The target is a reverse transcriptase zinc-binding domain-containing protein from Brassica: MHNRLPTGARMAMWNSGNDGSCILCHQHLETRNHLFFACSYSSTVWKKLTQNLVGNLYSADWEDIVHQLTQGRISPIHRFLLRYVFQTAVHTIWRERNGRKHGDQSKSEDILFRMIDRQVKNRIATLKHDKRMQTAYQSWIGVVGT

The starting design is a 70-residue minibinder: MSSEKDEDAYEFIEMLSEWAKEFGDVHSFFLEIFMSFLKIILKEDDLSDETREIAKEFLEELEKKEDELN

Folding the sequences together gives this model.
Amino acid sequence: MHNRLPTGARMAMWNSGNDGSCILCHQHLETRNHLFFACSYSSTVWKKLTQNLVGNLYSADWEDIVHQLTQGRISPIHRFLLRYVFQTAVHTIWRERNGRKHGDQSKSEDILFRMIDRQVKNRIATLKHDKRMQTAYQSWIGVVGT
Amino acid sequence: MSSEKDEDAYEFIEMLSEWAKEFGDVHSFFLEIFMSFLKIILKEDDLSDETREIAKEFLEELEKKEDELN
């Protein structure tokens, strides 16, 4: 007896917008790789958050980003920041996508960028007693800048 | 037994665990994300037994939650 969802059914559930199109950009089917972060909306946010952190290694492609988070050769401080930024961005973009599907007022890319930046700063600040976290906070301010 | 690579994997597993707790009721989409990261981590040859065990335990917990959502 198999009680797990088939892979195809899981993909269908994840990709089950009204007509399958992305509610953030209205240009392409909503897939994981589109939403994070090939979409024009989400790529704008992701680029503003991470371009200066990863430099010429910047990518909006899901598989490249997963490689950077798991096996990438960036500095330990930047890898730590990239991991926090990634989880915060994924969560915040997902909530915006859901909000739009439920008729909430849409937020611009700049608003999402500022929300994510504040959340990253707030989270790192709660860890100030750790010397590495103080370095991470200073590094984040230096690369993102408001 | 603590290589730089092993310590990094351990830290990442802890970050993933904290992230999973913050979502509360985990949607199947986020279960897939966490499980894919853990599976990638588990492919590393250089992990200590301890790091490998915490990743497997976490993956098993997520697999149980996935079954409950079916």

The site is mostly helical. Target residues Trp62, Val66, Leu69, Phe86, Val90 and Trp94 form a hydrophobic surface, with charged side chains such as Arg32, Arg79 and Arg83 alongside. The binder covers it mainly with its first two helices.

The structures and binding effects described here may be plausible, but all are computed and none is measured. Each trial makes one substitution in the parent sequence, meaning the best design so far, and is compared with it.

## Trial 1: F23R

F23R, in helix 1, is predicted to be harmless. The binder's Phe23 rests against target His91, whereas arginine finds no lasting partner and the binder adopts a different pose. The contacts don't explain why that costs nothing. With no gain, the parent sequence stays.

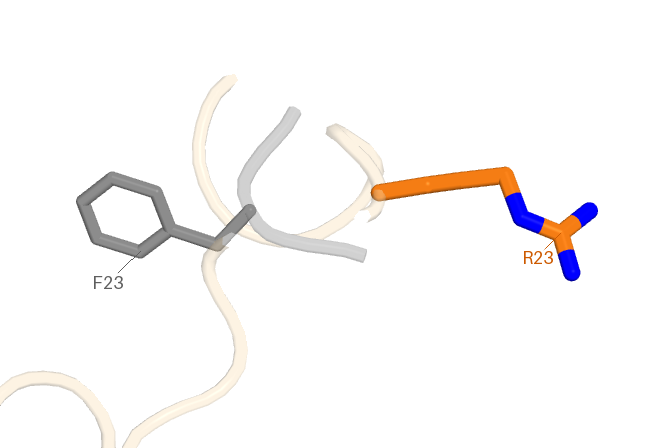
F23R with the old binder laid onto the new pose, old side chain gray and new orange; target residues would be blue, but none is close enough to draw. Here and below, any dashes link polar atoms that lie close in one sampled model; the description keeps to bonds found in a majority of the models.

## Trial 2: F29N

With F29N in helix 2, the modelled interface deteriorates sharply. Phe29 sits among target Trp14, Arg32, Phe36 and Trp94. Asparagine instead hydrogen-bonds to target Arg83 in a changed pose. A small polar amide probably cannot replace the broad ring in this largely aromatic patch.

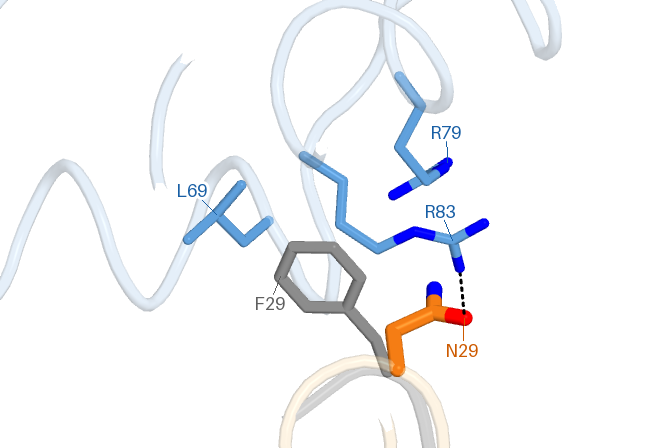
F29N near target Leu69, Arg79 and Arg83, with the old binder laid onto the new pose.

## Trial 3: F30K

F30K makes the design far less likely to bind, by the model. Phe30, also in helix 2, covers target Val90 and Trp94. The lysine variant docks differently, with Lys30 only grazing target Val66 and Thr70. Burying a charge in the original spot would presumably be costly.

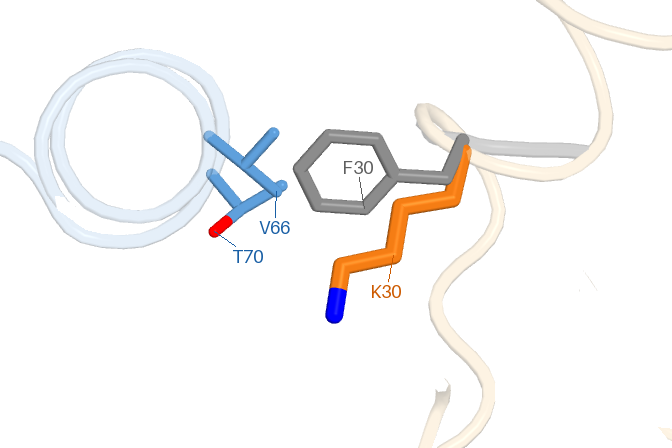
F30K near target Val66 and Thr70, with the old binder laid onto the new pose.

## Trial 4: F12N

F12N is predicted to diminish binding greatly. From helix 1, Phe12 lies against target Leu69 and Arg83, and with asparagine the binder can no longer be placed reliably. A ring can pack against both a leucine and the long arginine side chain, which asparagine is probably too short and polar to do.

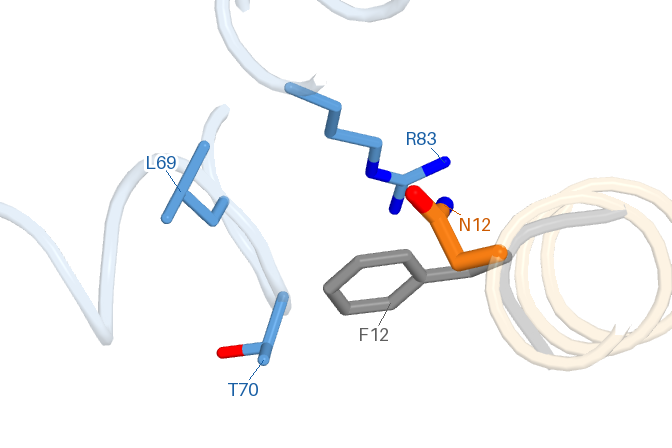
F12N laid onto the earlier pose, with target Leu69, Thr70 and Arg83.

## Trial 5: F37L

The modelled interface holds steady with F37L. Phe37 in helix 2 spans target Val66, Leu69, Thr70 and Phe86, while leucine keeps only Val66. The ring's wider reach appears dispensable, but removing it gains nothing, so Phe37 stays.

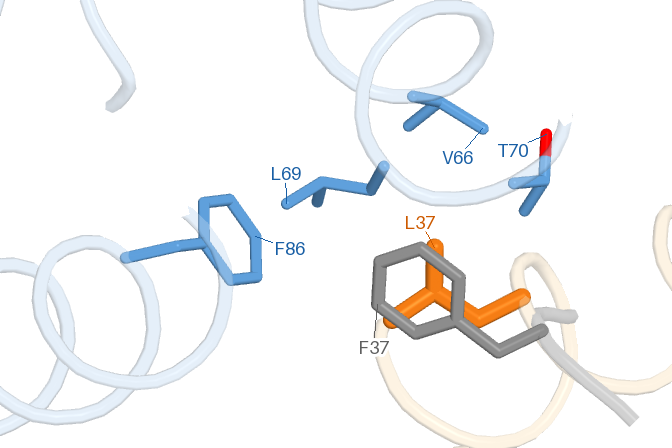
F37L with target Val66, Leu69, Thr70 and Phe86.

## Trial 6: E32S

E32S leaves the design about as likely to bind, by the model. The binder's Glu32, in helix 2, touches target Arg10 and forms a salt bridge with target Arg32, and serine keeps neither contact. Water competes for charged groups, which may explain why this pair is worth little. The parent sequence is unchanged.

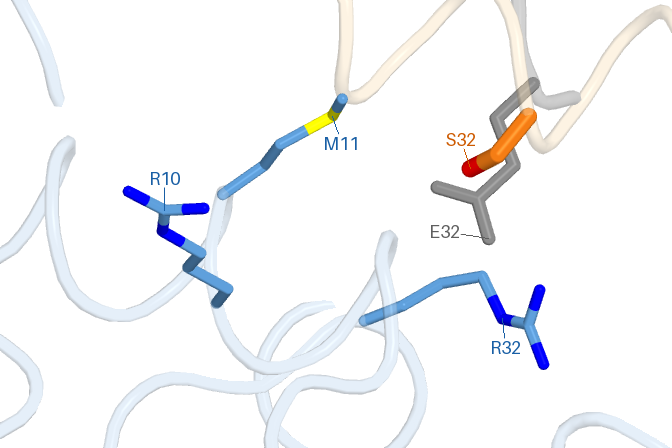
E32S with target Arg10, Met11 and Arg32.

## Trial 7: F12Q

F12Q is predicted to be very harmful. The ring's packing against target Leu69 and Arg83 is given up, and no dependable pose emerges. Glutamine is a methylene longer than asparagine, so extra reach alone does not seem to rescue an amide here.

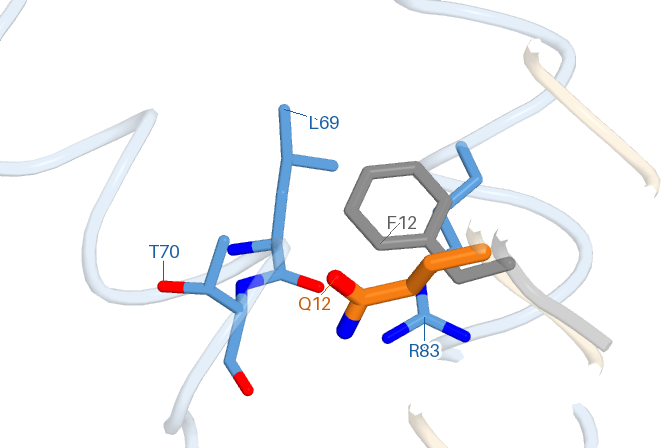
F12Q laid onto the earlier pose, with target Leu69, Thr70 and Arg83.

## Trial 8: N70Q

N70Q, at the binder's C-terminus, is predicted to be harmless. Neither amide makes a stable contact with the target, so the longer side chain has little to affect. It is not carried forward.

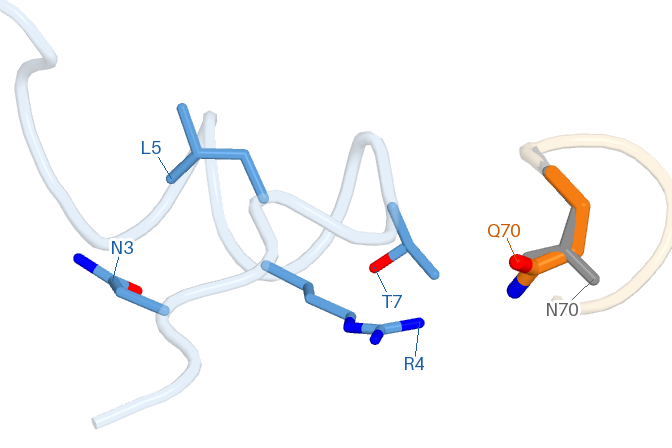
N70Q with target Asn3, Arg4, Leu5 and Thr7.

## Trial 9: F37I

Predicted binding is essentially unchanged by F37I. Isoleucine only brushes target Val66, Thr70 and Phe86, where phenylalanine packs more fully. Together with F37L, this suggests that the position tolerates smaller hydrophobic residues. The parent sequence keeps Phe37.

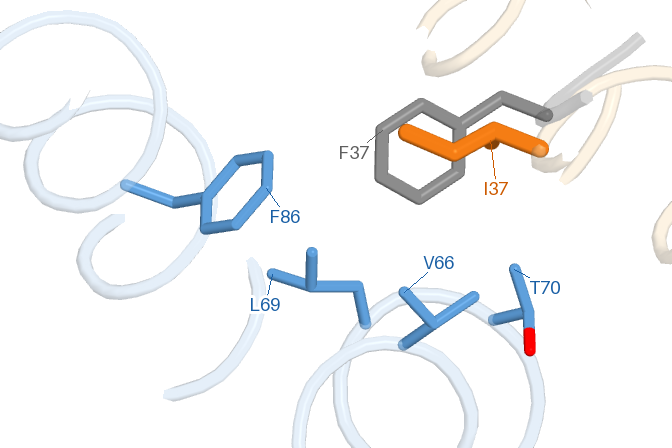
F37I with target Val66, Leu69, Thr70 and Phe86.

## Trial 10: N70E

With N70E, the modelled interface neither improves nor deteriorates. Glutamate adds a negative charge to the binder's tail but, like asparagine, holds no target residue steadily. The starting design is still the parent sequence.

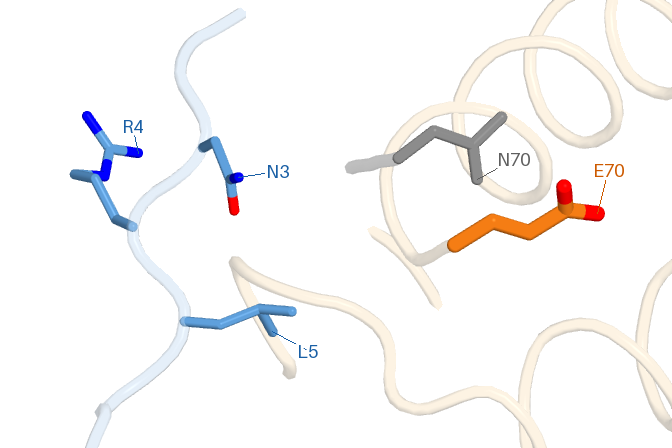
N70E with target Asn3, Arg4 and Leu5.

## Trial 11: F29Y

F29Y is predicted to boost binding, and it enters the parent sequence. Tyr29 keeps the ring's contacts with target Arg32 and Trp94, trades Trp14 and Phe36 for Glu30 and Leu35, and hydrogen-bonds to Glu30 in a target loop. Nearby, the binder's Ile33 gains packing against target Phe36 and Phe86.

Unlike asparagine, tyrosine adds a polar group while preserving the aromatic surface. The benefit may come from the hydrogen bond, the adjusted packing or both.

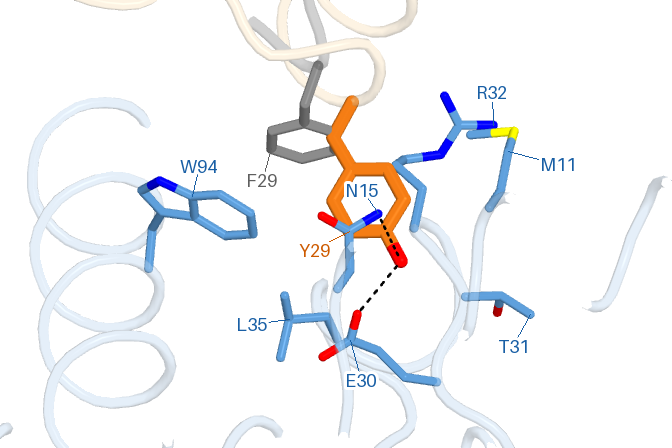
F29Y with target residues including Glu30, Arg32, Leu35 and Trp94.

## Trial 12: F30S

F30S makes the new parent sequence less likely to bind, by the model. Serine loses the ring's hold on target Val90 and Trp94. Binder Ile33 also loses target Phe36, and binder Ile40 loses target Val66, suggesting that Phe30 helps seat the rest of helix 2.

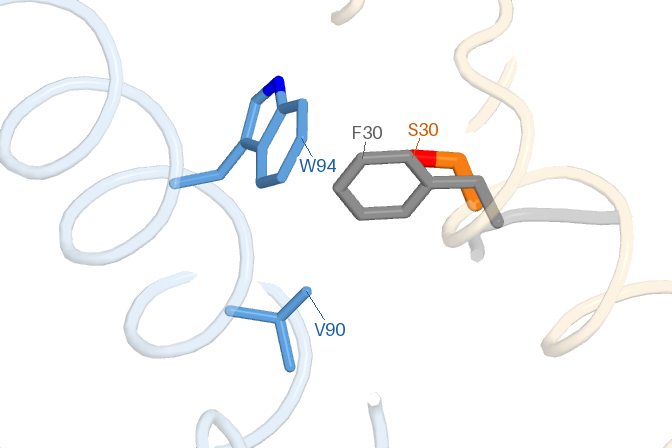
F30S with target Val90 and Trp94.

## Trial 13: E44S

E44S, in a binder loop, is predicted to be harmless. Glu44 has only a glancing contact with target Gln71, and serine has no persistent one. There seems to be little to lose at this edge, and the substitution is not kept.

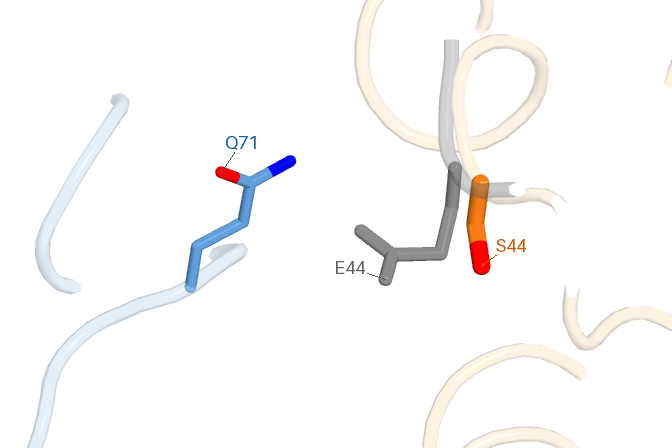
E44S with target Gln71.

## Trial 14: F30Y

The modelled interface deteriorates with F30Y. Tyrosine still lies against target Val90 and Trp94, and binder Glu18 even gains a salt bridge to target Arg123, so the contacts don't explain the loss. One possibility is that the hydroxyl sits in hydrophobic surroundings without a partner like the one Tyr29 finds.

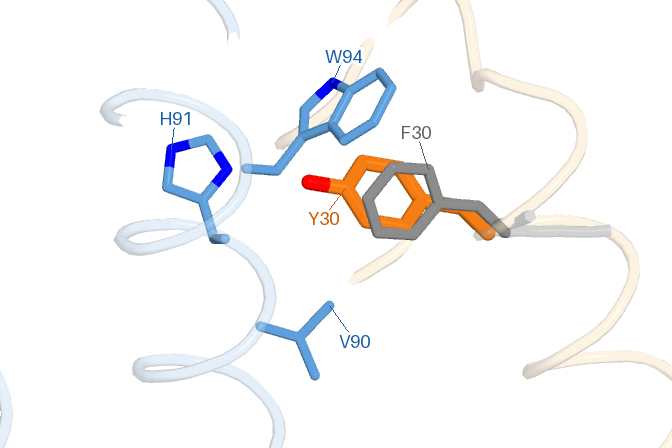
F30Y with target Val90, His91 and Trp94.

## Trial 15: I33V

I33V is predicted to diminish binding. Ile33 reaches from helix 2 to target Arg32, Phe36, Trp62 and Phe86, whereas valine retains only Trp62. Binder Phe30 picks up target Phe36, but Tyr29 and Ile40 lose their packing against target Glu30 and Val66, respectively. Isoleucine's extra carbon appears to matter for filling this space.

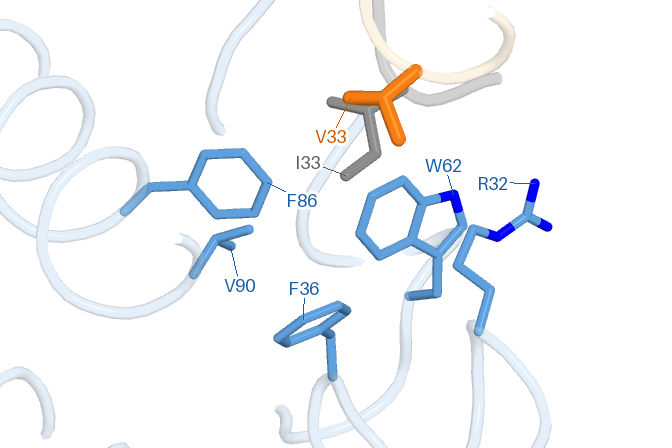
I33V with target Arg32, Phe36, Trp62, Phe86 and Val90.

## Trial 16: M15E

M15E, in helix 1, makes the design more likely to bind, by the model, and joins F29Y in the parent sequence. Met15 lies against target Arg83 and Tyr84, while glutamate only skims Arg83. The salt bridge from binder Glu11 to target Arg132 also disappears.

The new contacts are on helix 2, where Glu32 packs against target Arg32, and Ser36 both touches and hydrogen-bonds to target Trp62. Glu15 makes no salt bridge itself, so the benefit may reflect this reseating or a general attraction to the nearby arginines.

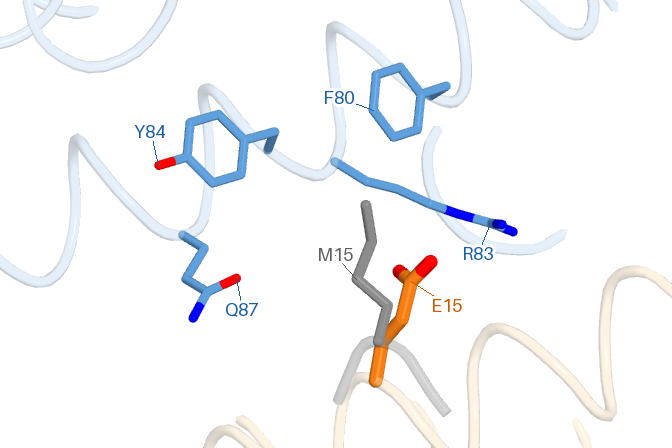
M15E with target Phe80, Arg83, Tyr84 and Gln87.

## Trial 17: F12Y

With F12Y, the design is far less likely to bind, by the model. Phe12 now nestles against target Leu69, Thr70 and Arg83, but the tyrosine variant has no reliable pose. Since both amides also fare badly, the position seems to need a nonpolar ring, perhaps with no room or partner for a hydroxyl.

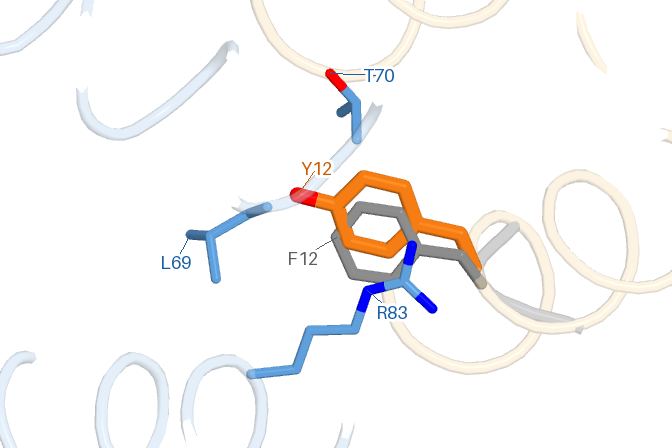
F12Y laid onto the earlier pose, with target Leu69, Thr70 and Arg83.

## Trial 18: Y10K

Y10K is predicted to be harmless. Although it lies in helix 1, neither tyrosine nor lysine engages the target consistently, which probably explains why such different side chains are interchangeable. The parent sequence keeps Tyr10.

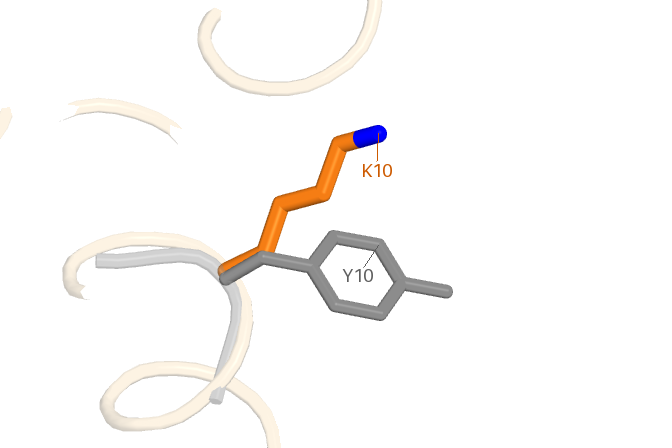
Y10K, with no target residue close enough to draw.

## Trial 19: S36I

S36I is predicted to be severely harmful. Ser36 in helix 2 sits against target Trp62 and hydrogen-bonds to it, and with isoleucine the binder has no trustworthy placement. The branched side chain cannot make that bond and may also crowd the tryptophan. This trial does not separate the two effects.

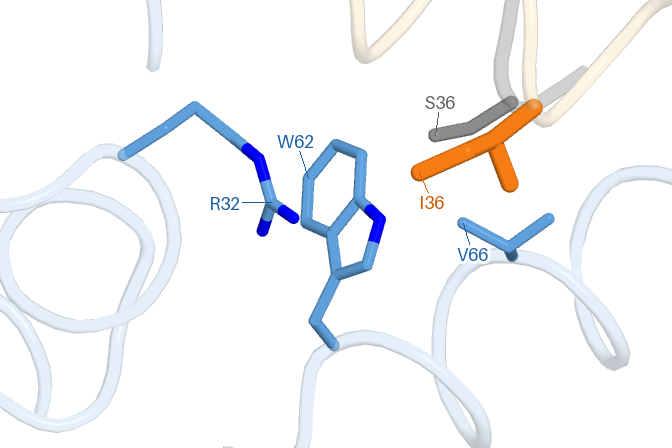
S36I laid onto the earlier pose, with target Arg32, Trp62 and Val66.

## The final design

The best design carries F29Y and M15E: MSSEKDEDAYEFIEELSEWAKEFGDVHSYFLEIFMSFLKIILKEDDLSDETREIAKEFLEELEKKEDELN

By the model, it is far more likely to bind than the starting design, and its interface is predicted with confidence.

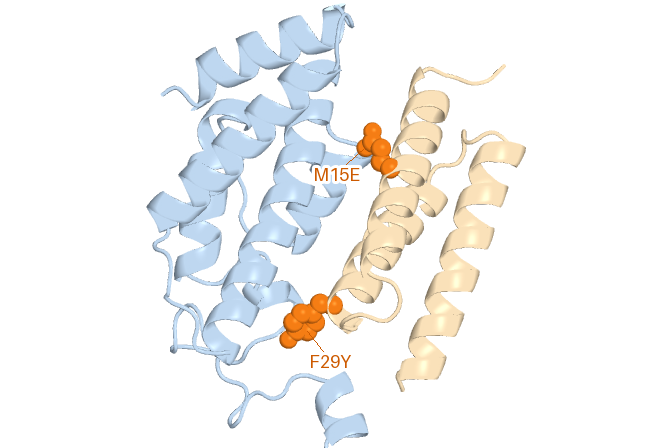
The final complex, with the target pale blue, the binder pale orange, and the substituted Glu15 and Tyr29 as orange spheres.

## What this target wants

The predictions favor a closely fitted hydrophobic face built on binder positions 12, 29, 30 and 33. Phenylalanine is the best residue tried at 12, against target Leu69, Thr70 and Arg83, and at 30, against target Val90 and Trp94. Position 29 favors an aromatic ring, especially tyrosine, which can hydrogen-bond to target Glu30. Position 33 prefers isoleucine to valine among the target's aromatic residues.

Around that face, the predictions favor a small serine at 36 beside target Trp62, and glutamate over methionine at 15. Binder position 37 accepts leucine or isoleucine, and the substitutions tried at 10, 23, 32, 44 and 70 make little difference, although F23R changes the pose.

The changes to avoid, by the model, are replacing the rings at 12, 29 or 30 with nonaromatic polar or charged side chains, shortening Ile33, and putting a bulky hydrophobic residue such as isoleucine at 36. Even phenylalanine to tyrosine depends on its surroundings: it is predicted to be helpful at 29 but harmful at 12 and 30.